The target is a phosphatase from Mammaliicoccus, or possibly one domain of it.

Target sequence: MDKVERIIKTIKAEKNRTDKHFKGIEFNIRQNEVVMIFDYDETVNNVKQDPHYIKHNKDPEWLTLEELEKIQQALHEQNIHFIERRDEFM

Starting minibinder: NHLSPKQWAALQKIIIPILDKIYKKMSDEELEKLRDYSHLMIFILFEMLKDKSLSKFERYNLHDQIYGYLTKIRVIVKVLEERAAQQ

Modelled complex:
């Protein structure tokens, strides 16, 4: 399965998940390197009551700029929330 | 105190092969434990970033630590996937 297709499938699965509340995607962009992070509706209280809650977060993904563009287009088409952070010192 | 994007890219080229060699000597269970710990640390560091009283330097330091843990997860996942492909 193509990497972009796998990632989009994973995001859709996380959106439909009932044991964890998926909030959206954060893209952190440094030069030509992109880290995609899965955001969940996590609080200190949730982690304190069930430390394994964090354990079930999906791993970040490293993307090229081309992959980023394709994924963001798919997220927009499906109304999945995402943000970009382009801090030149991050 | 904080790495520029160029310095970060150069450091990544050095650190990733080192982590790869270290992690290849660890069991799947040890790697999964370290992956879980890394996710927890990233959560904690993002929570610390919500403090509006942080200085610019403190913010940069927290972000650098987050990227450190993100890099660890990157290499752990790579090693685990390579092992799964060898079955």
């Amino acid at each position: 399965m193509d990497k972009v297709e796998r990632i989009i499938k994973t995001i859709k699965a996380e959106k439909n998940r009932t044991d964890k509340h998926f909030k959206g995607i954060e893209f952190n962009i440094r030069q030509n390197e992109v880290v995609m992070i899965f955001d969940y509706d996590e609080t200190v209280n949730n982690v304190k009551q069930d430390p394994h809650y964090i354990k079930h977060n999906k791993d970040p993904e490293w993307l090229t700029l081309e992959e980023l563009e394709k994924i963001q287009q798919a997220l927009h088409e499906q109304n999945i929330h995402f943000i970009e952070r382009r801090d030149e010192f991050m | 105190n904080h790495l520029s994007p160029k310095q970060w890219a150069a450091l990544q080229k050095i650190i990733i092969p080192i982590l790869d060699k270290i992690y290849k000597k660890m069991s799947d269970e040890e790697l999964e434990k370290l992956r879980d710990y890394s996710h927890l640390m990233i959560f904690i560091l993002f929570e610390m970033l919500k403090d509006k009283s942080l200085s610019k330097f403190e913010r940069y330091n927290l972000h650098d630590q987050i990227y450190g843990y993100l890099t660890k997860i990157r290499v752990i996942v790579k090693v685990l996937e390579e092992r799964a492909a060898q079955q």

All structures and binding changes here were predicted by computer, not measured in the lab.

The first variant, p.Phe43Gln + p.Asp64Asn, was compared with the starting design, the initial baseline. Binder Phe43, in helix 2, had rested against target Glu42, Thr43, Val44, Val47 and Ile54, and Asp64, in helix 3, had formed a salt bridge with target Arg30. Predicted affinity was about the same, so the baseline stayed. Gln43 only grazed the target, while Asn64 hydrogen-bonded to Arg30. A new salt bridge from binder Asp36 to target Lys55 may have offset the lost packing.

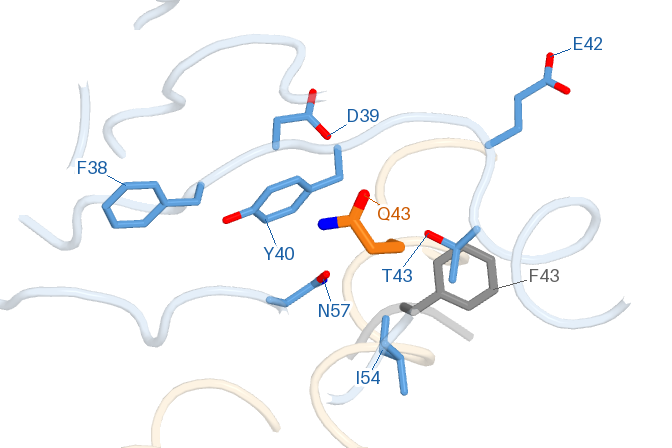
The p.Phe43Gln change near target Glu42, Thr43 and Ile54, with the old side chain gray, the new one orange and target residues blue. The close-ups each come from a single predicted structure, whose polar contacts are dashed; the text goes by what most predictions agree on, which may be fewer bonds.

In p.Tyr60Val + p.Ile73Arg, both changes fell in helix 3, where Tyr60 had touched target Phe89 and Ile73 had lain against target Asp59 and Pro60. The variant was far less likely to bind, by the model, and was dropped. No reliable pose emerged. A long, charged arginine may fit poorly against the proline ring, but the loss of the tyrosine could also have mattered.

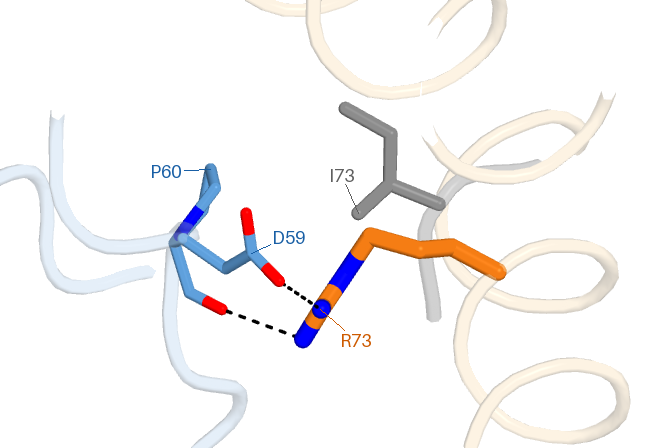
The p.Ile73Arg change beside target Asp59 and Pro60.

Next, p.His39Tyr + p.Ile73Ala replaced the helix 2 histidine that hydrogen-bonded to target Asp59 and shortened the isoleucine lying on Asp59 and Pro60. This pair came out far behind in the prediction and was discarded. The model again could not place the binder with confidence. Both changes altered contacts with one target loop, suggesting that it was an important anchor.

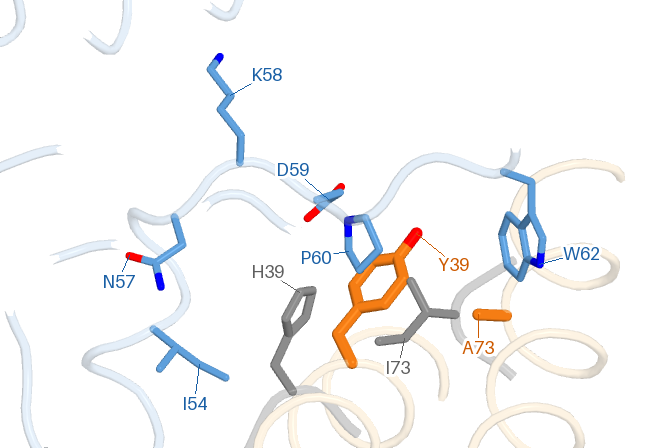
The p.His39Tyr + p.Ile73Ala changes with target Asn57, Lys58, Asp59 and Pro60.

The variant p.Pro5Arg + p.His63Gln altered a helix 1 contact with target Gln31 and a helix 3 contact with target Met90. It was predicted to be harmless but brought no gain, leaving the baseline in place. Arg5 still met Gln31, and Gln63 lay against target Asp87 instead. These contacts, around a target loop and its tail, probably tolerate different polar side chains.

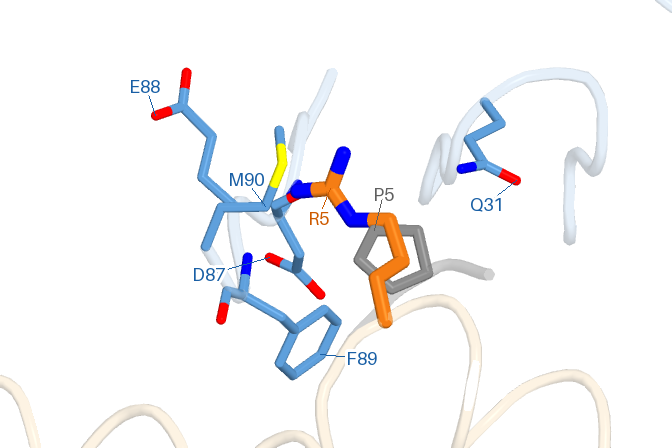
The p.Pro5Arg change near target Gln31 and Asp87.

The single change p.Glu47Leu replaced a helix 2 glutamate that had leaned on target Val44. Predicted affinity was higher, and this became the baseline. Leu47 made only slight contact with Val44, and a few contacts elsewhere disappeared, so added packing did not explain the gain. Removing a negative charge from beside a nonpolar valine, with target Glu42 nearby, may have helped.

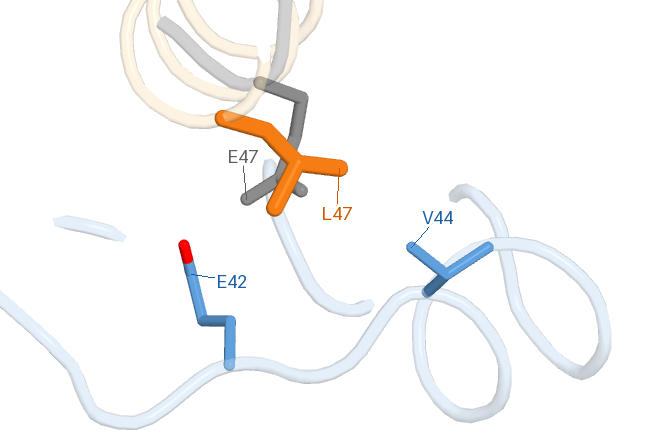
The p.Glu47Leu change beside target Glu42 and Val44.

On that background came p.Arg35Leu + p.Leu70Arg. Arg35, in helix 2, had been salt-bridged to target Asp59, and Leu70, in helix 3, had sat among target Val35, Ile37, Pro60 and Trp62. The result was a much poorer predicted binder and was not kept. There was no dependable pose to inspect. Breaking a charge pair and pushing a charge into a hydrophobic patch were both plausible causes.

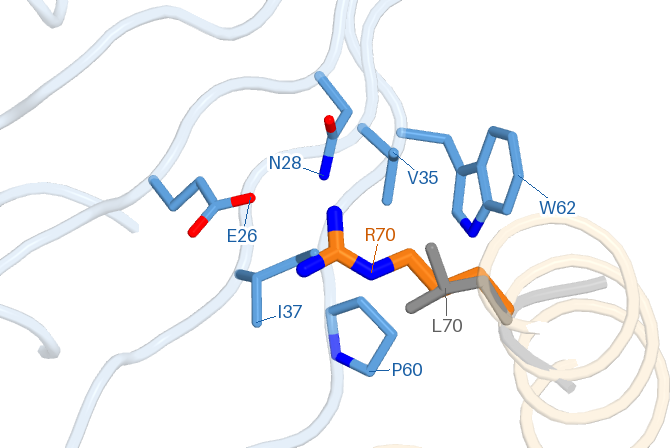
The p.Leu70Arg change, laid onto the earlier design's pose, among target Val35, Ile37, Pro60 and Trp62.

In p.His39Tyr + p.Tyr60His, the old His39 had touched target Ile54 and Asn57 besides bonding to Asp59, and Tyr60 had hydrogen-bonded to the backbone of target Glu88. Predicted affinity fell steeply, and the baseline stood. Tyr39 bonded to the backbone of target Lys58 instead and touched Ile54 and Pro60, while His60 bonded to target Asp87 and met Phe89. Binder Ile73 also lost Asp59. Both variants carrying Tyr39 had fared badly, hinting that the larger ring disturbed the fit at this loop, though it was never tested alone.

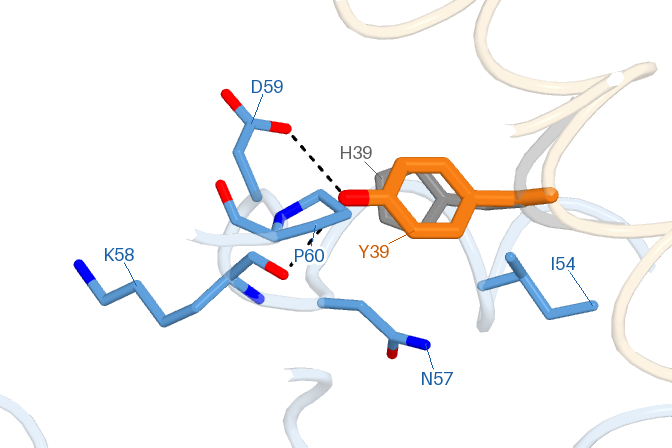
The p.His39Tyr change with target Ile54, Lys58, Asp59 and Pro60.

Two leucines became lysines in p.Leu40Lys + p.Leu70Lys. Leu40, in helix 2, had only brushed target Val47 and Ile54, whereas Leu70 had occupied the patch of target Val35, Ile37, Pro60 and Trp62. The pair was predicted to be very harmful and was set aside. No trustworthy complex was obtained. As with the earlier arginine, the cost of burying a charge at position 70 was the likelier cause, although neither variant isolated it.

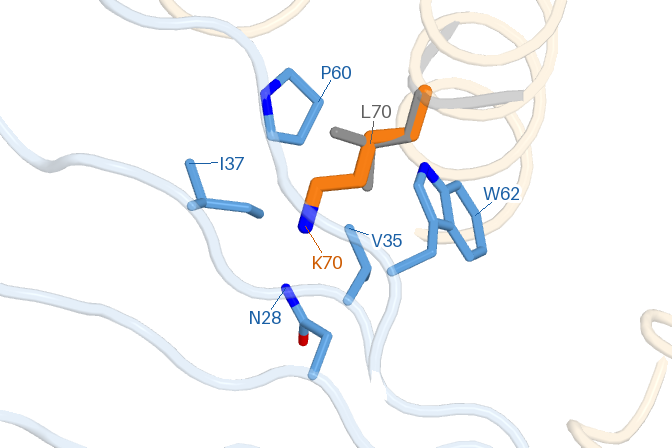
The p.Leu70Lys change, laid onto the earlier design's pose, with target Val35, Ile37, Pro60 and Trp62.

The variant p.Tyr60Lys + p.Arg74Leu replaced the tyrosine bonded to the backbone of target Glu88 and a helix 3 arginine resting on target Trp62. It came out about level in the prediction and was not adopted. Lys60 scarcely reached target Asp87, while Leu74 settled against target Val35, Pro60, Glu61 and Trp62. Binder Ile16 gained contact with Trp62 as Leu70 lost it, and binder Phe46 left target Glu26 and Ile37. Gains and losses may have cancelled.

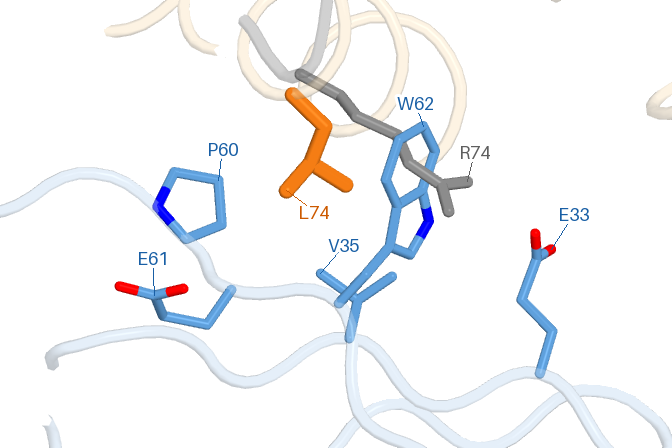
The p.Arg74Leu change with target Val35, Pro60, Glu61 and Trp62.

Then p.Arg74Leu was tried alone, again removing the arginine that lay on target Trp62. By the model, this variant was much less likely to bind, and the baseline held. Leu74 made the same contacts as before, while binder Phe46 lost target Ile37 and Leu70 lost Trp62. Those losses had also occurred in the previous variant, so they did not explain the drop. Lys60 had apparently compensated, perhaps by restoring a positive charge against an acidic target.

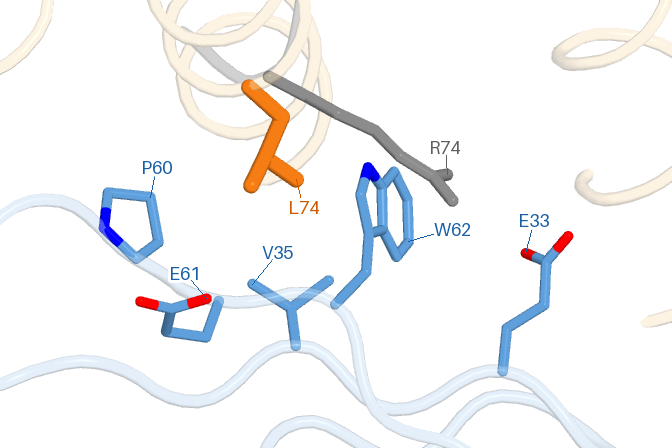
The p.Arg74Leu change beside target Glu33, Val35, Pro60 and Trp62.

Both sites in p.Asp64Gly + p.Tyr67Pro lay in helix 3. Asp64 had paired with target Arg30, and Tyr67 had touched Arg30 and Trp62 and hydrogen-bonded to target Glu33. The variant came out behind in the prediction and was rejected. Gly64 held no stable contact, and Pro67 touched only target Met90. Losing the polar bonds probably contributed, and both glycine and proline tend to destabilize a helix.

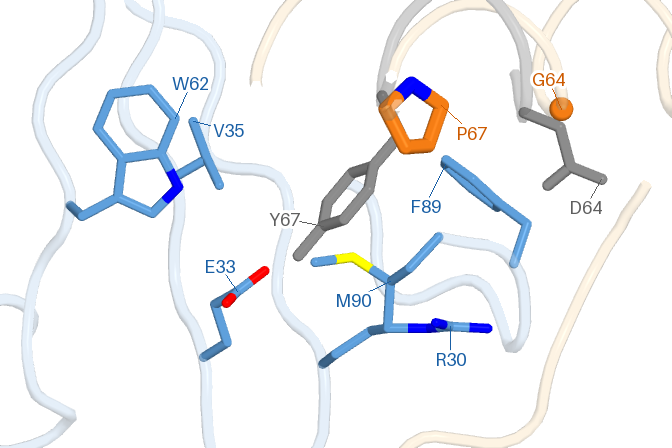
The p.Asp64Gly + p.Tyr67Pro changes with target Arg30, Glu33, Trp62 and Met90.

In p.Phe46Lys + p.Arg74Leu, the helix 2 phenylalanine had lain against target Glu26 and Ile37, and the arginine against Trp62. This was a better predicted binder, and both changes entered the baseline. Lys46 lightly touched target Ile37 and Asp39, and Leu74 again met target Val35, Pro60, Glu61 and Trp62. In helix 1, Gln12 gained a hydrogen bond to target Glu33 and Ile16 reached Trp62, while binder Leu70 lost target Val35 and Trp62. Since Leu74 alone had done badly, Lys46 made the difference in this background, possibly by placing a positive charge near target acids.

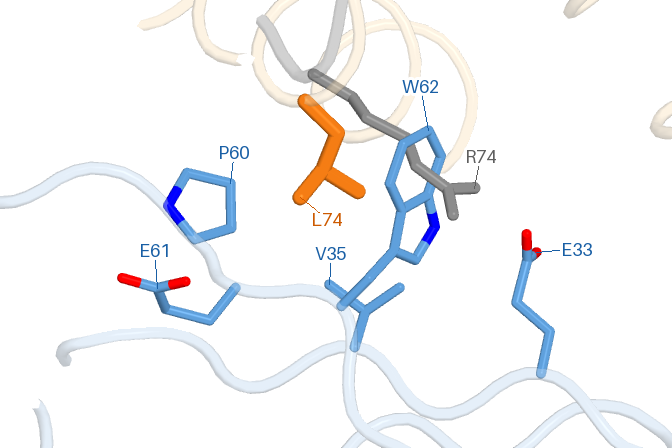
The p.Arg74Leu change among target Val35, Pro60, Glu61 and Trp62.

The change p.Asp36Glu lengthened the helix 2 residue that touched and formed a salt bridge with target Lys55. Predicted affinity was essentially unchanged, so Asp36 remained. Glu36 preserved both interactions, probably because the flexible lysine could accommodate either acid.

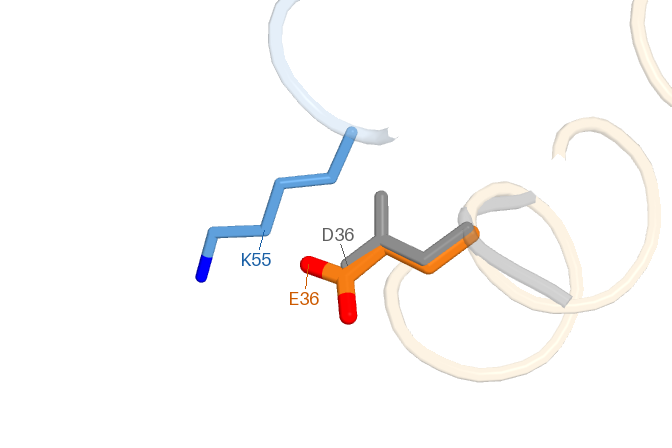
The p.Asp36Glu change beside target Lys55.

With p.Ile73Glu, an acid replaced the isoleucine that covered target Asp59 and Pro60. The change was predicted to be strongly harmful and was not carried forward. Glu73 still touched Pro60 but brought its negative charge close to Asp59, and the hydrogen bonds from binder His39 to Asp59 and from Gln12 to target Glu33 vanished. Repulsion was a likely cause. The earlier results with arginine and alanine, though from paired changes, also fitted a need for nonpolar bulk here.

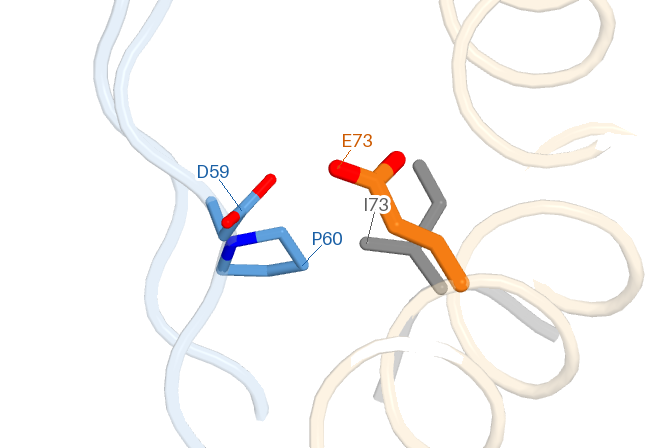
The p.Ile73Glu change next to target Asp59 and Pro60.

The variant p.Leu40Glu + p.Tyr60Arg replaced a leucine that grazed target Ile54 and a tyrosine now resting on target Met90. It came out ahead in the prediction and became the baseline. Glu40 and Arg60 made only faint contact with those same residues, while binder Tyr67 gained packing against target Glu33. The contacts explained little, and neither change could be credited separately. Arg60 may have suited the target's acidic tail, as Lys60 might have earlier.

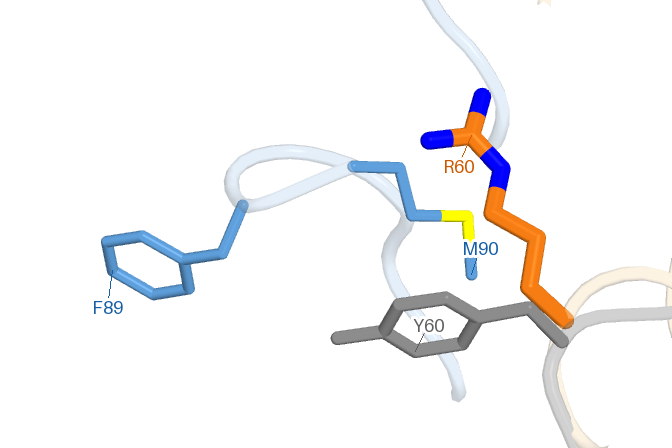
The p.Tyr60Arg change near target Phe89 and Met90.

Next came p.Gln12Lys + p.Glu40Gln. Gln12 had lain against target Glu33 and hydrogen-bonded to it, and Glu40 had been at the fringe of target Ile54. Predicted affinity was lower, and neither change was kept. Lys12 formed a salt bridge with Glu33, Gln40 stayed marginal, and binder Tyr67 lost its packing on Glu33. The new charge pair may have been a poor trade for the close fit around Glu33, or the acid at position 40 may have been useful.

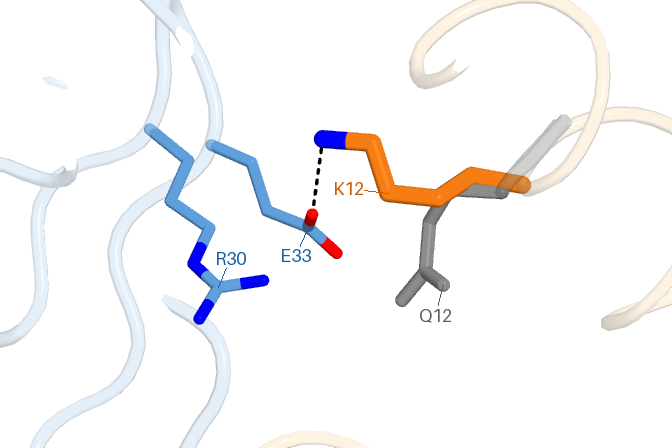
The p.Gln12Lys change with target Arg30 and Glu33.

In p.Arg35Glu + p.Asp64Glu, both old residues had formed salt bridges, Arg35 with target Asp59 and Asp64 with target Arg30. The variant was less likely to bind, by the model, and the baseline was retained. Glu64 kept its bridge, but Glu35 set a like charge beside Asp59, and binder Tyr67 again lost packing on target Glu33. The charge reversal was the more probable cause, though it was not isolated.

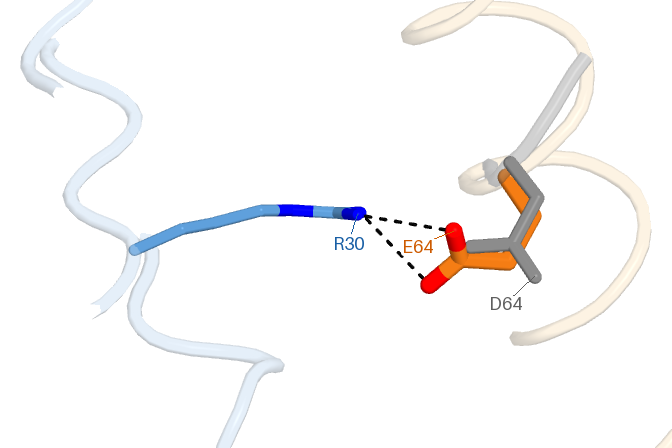
The p.Asp64Glu change beside target Arg30.

The variant p.Pro5Ala + p.Leu74Tyr changed a proline that skimmed target Gln31 and Asp87 and the leucine nestled among target Val35, Pro60, Glu61 and Trp62. It was a far poorer predicted binder and was dropped. Ala5 touched target Glu88, and Tyr74 retained only Trp62. Binder Leu70 regained Trp62, but Ile16 lost it and Gln12 lost Glu33. The bulky ring may have displaced helix 1, although a contribution from Ala5 could not be excluded.

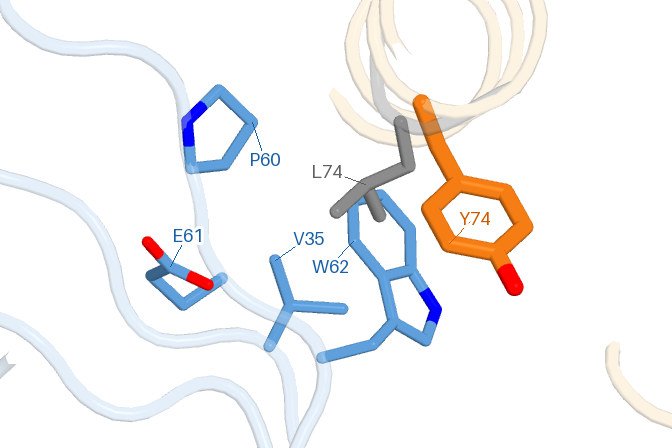
The p.Leu74Tyr change with target Val35, Pro60, Glu61 and Trp62.

The best design overall carried p.Leu40Glu + p.Phe46Lys + p.Glu47Leu + p.Tyr60Arg + p.Arg74Leu. It came out far ahead of the start in the prediction, with a confidently modelled interface.

Final sequence: NHLSPKQWAALQKIIIPILDKIYKKMSDEELEKLRDYSHEMIFILKLMLKDKSLSKFERRNLHDQIYGYLTKILVIVKVLEERAAQQ

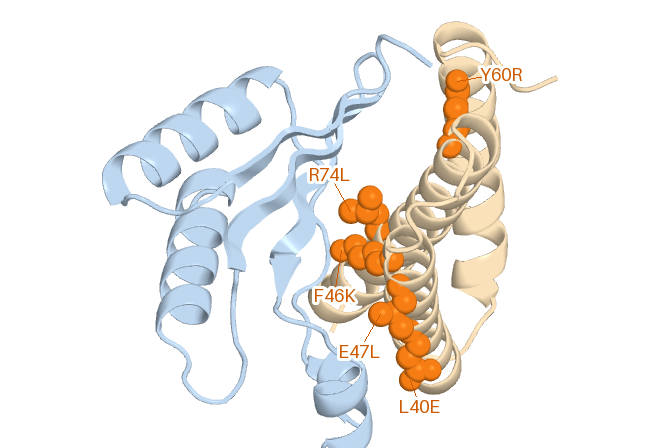
The whole final complex, with the target pale blue, the binder pale orange and side chains that differ from the start as orange spheres.

Overall, the predictions favored a close fit around the target's Asp59 to Trp62 loop and the neighbouring strands. Target Asp59 was best served by a positive Arg35 and a hydrogen-bonding His39. Binder Leu70 and Ile73 supplied nonpolar, medium-sized side chains against target Ile37 and Pro60. Leu74 joined them, with Ile16 on target Trp62, but avoided a predicted loss only alongside a lysine at binder position 46 or 60.

Around that core, the favored design had Gln12 and Tyr67 hydrogen-bonding to target Glu33, acids at positions 36 and 64 facing target Lys55 and Arg30, and leucine rather than glutamate at 47, beside target Val44. Binder positions 5, 43 and 63 appeared tolerant, and 40 and 60 accepted charged residues. The predictions argued against acids near target Asp59 and, on evidence mostly from paired changes, against charge at binder position 70 or 73, alanine at 73, tyrosine at 39 or 74, and helix-breaking residues at 64 and 67.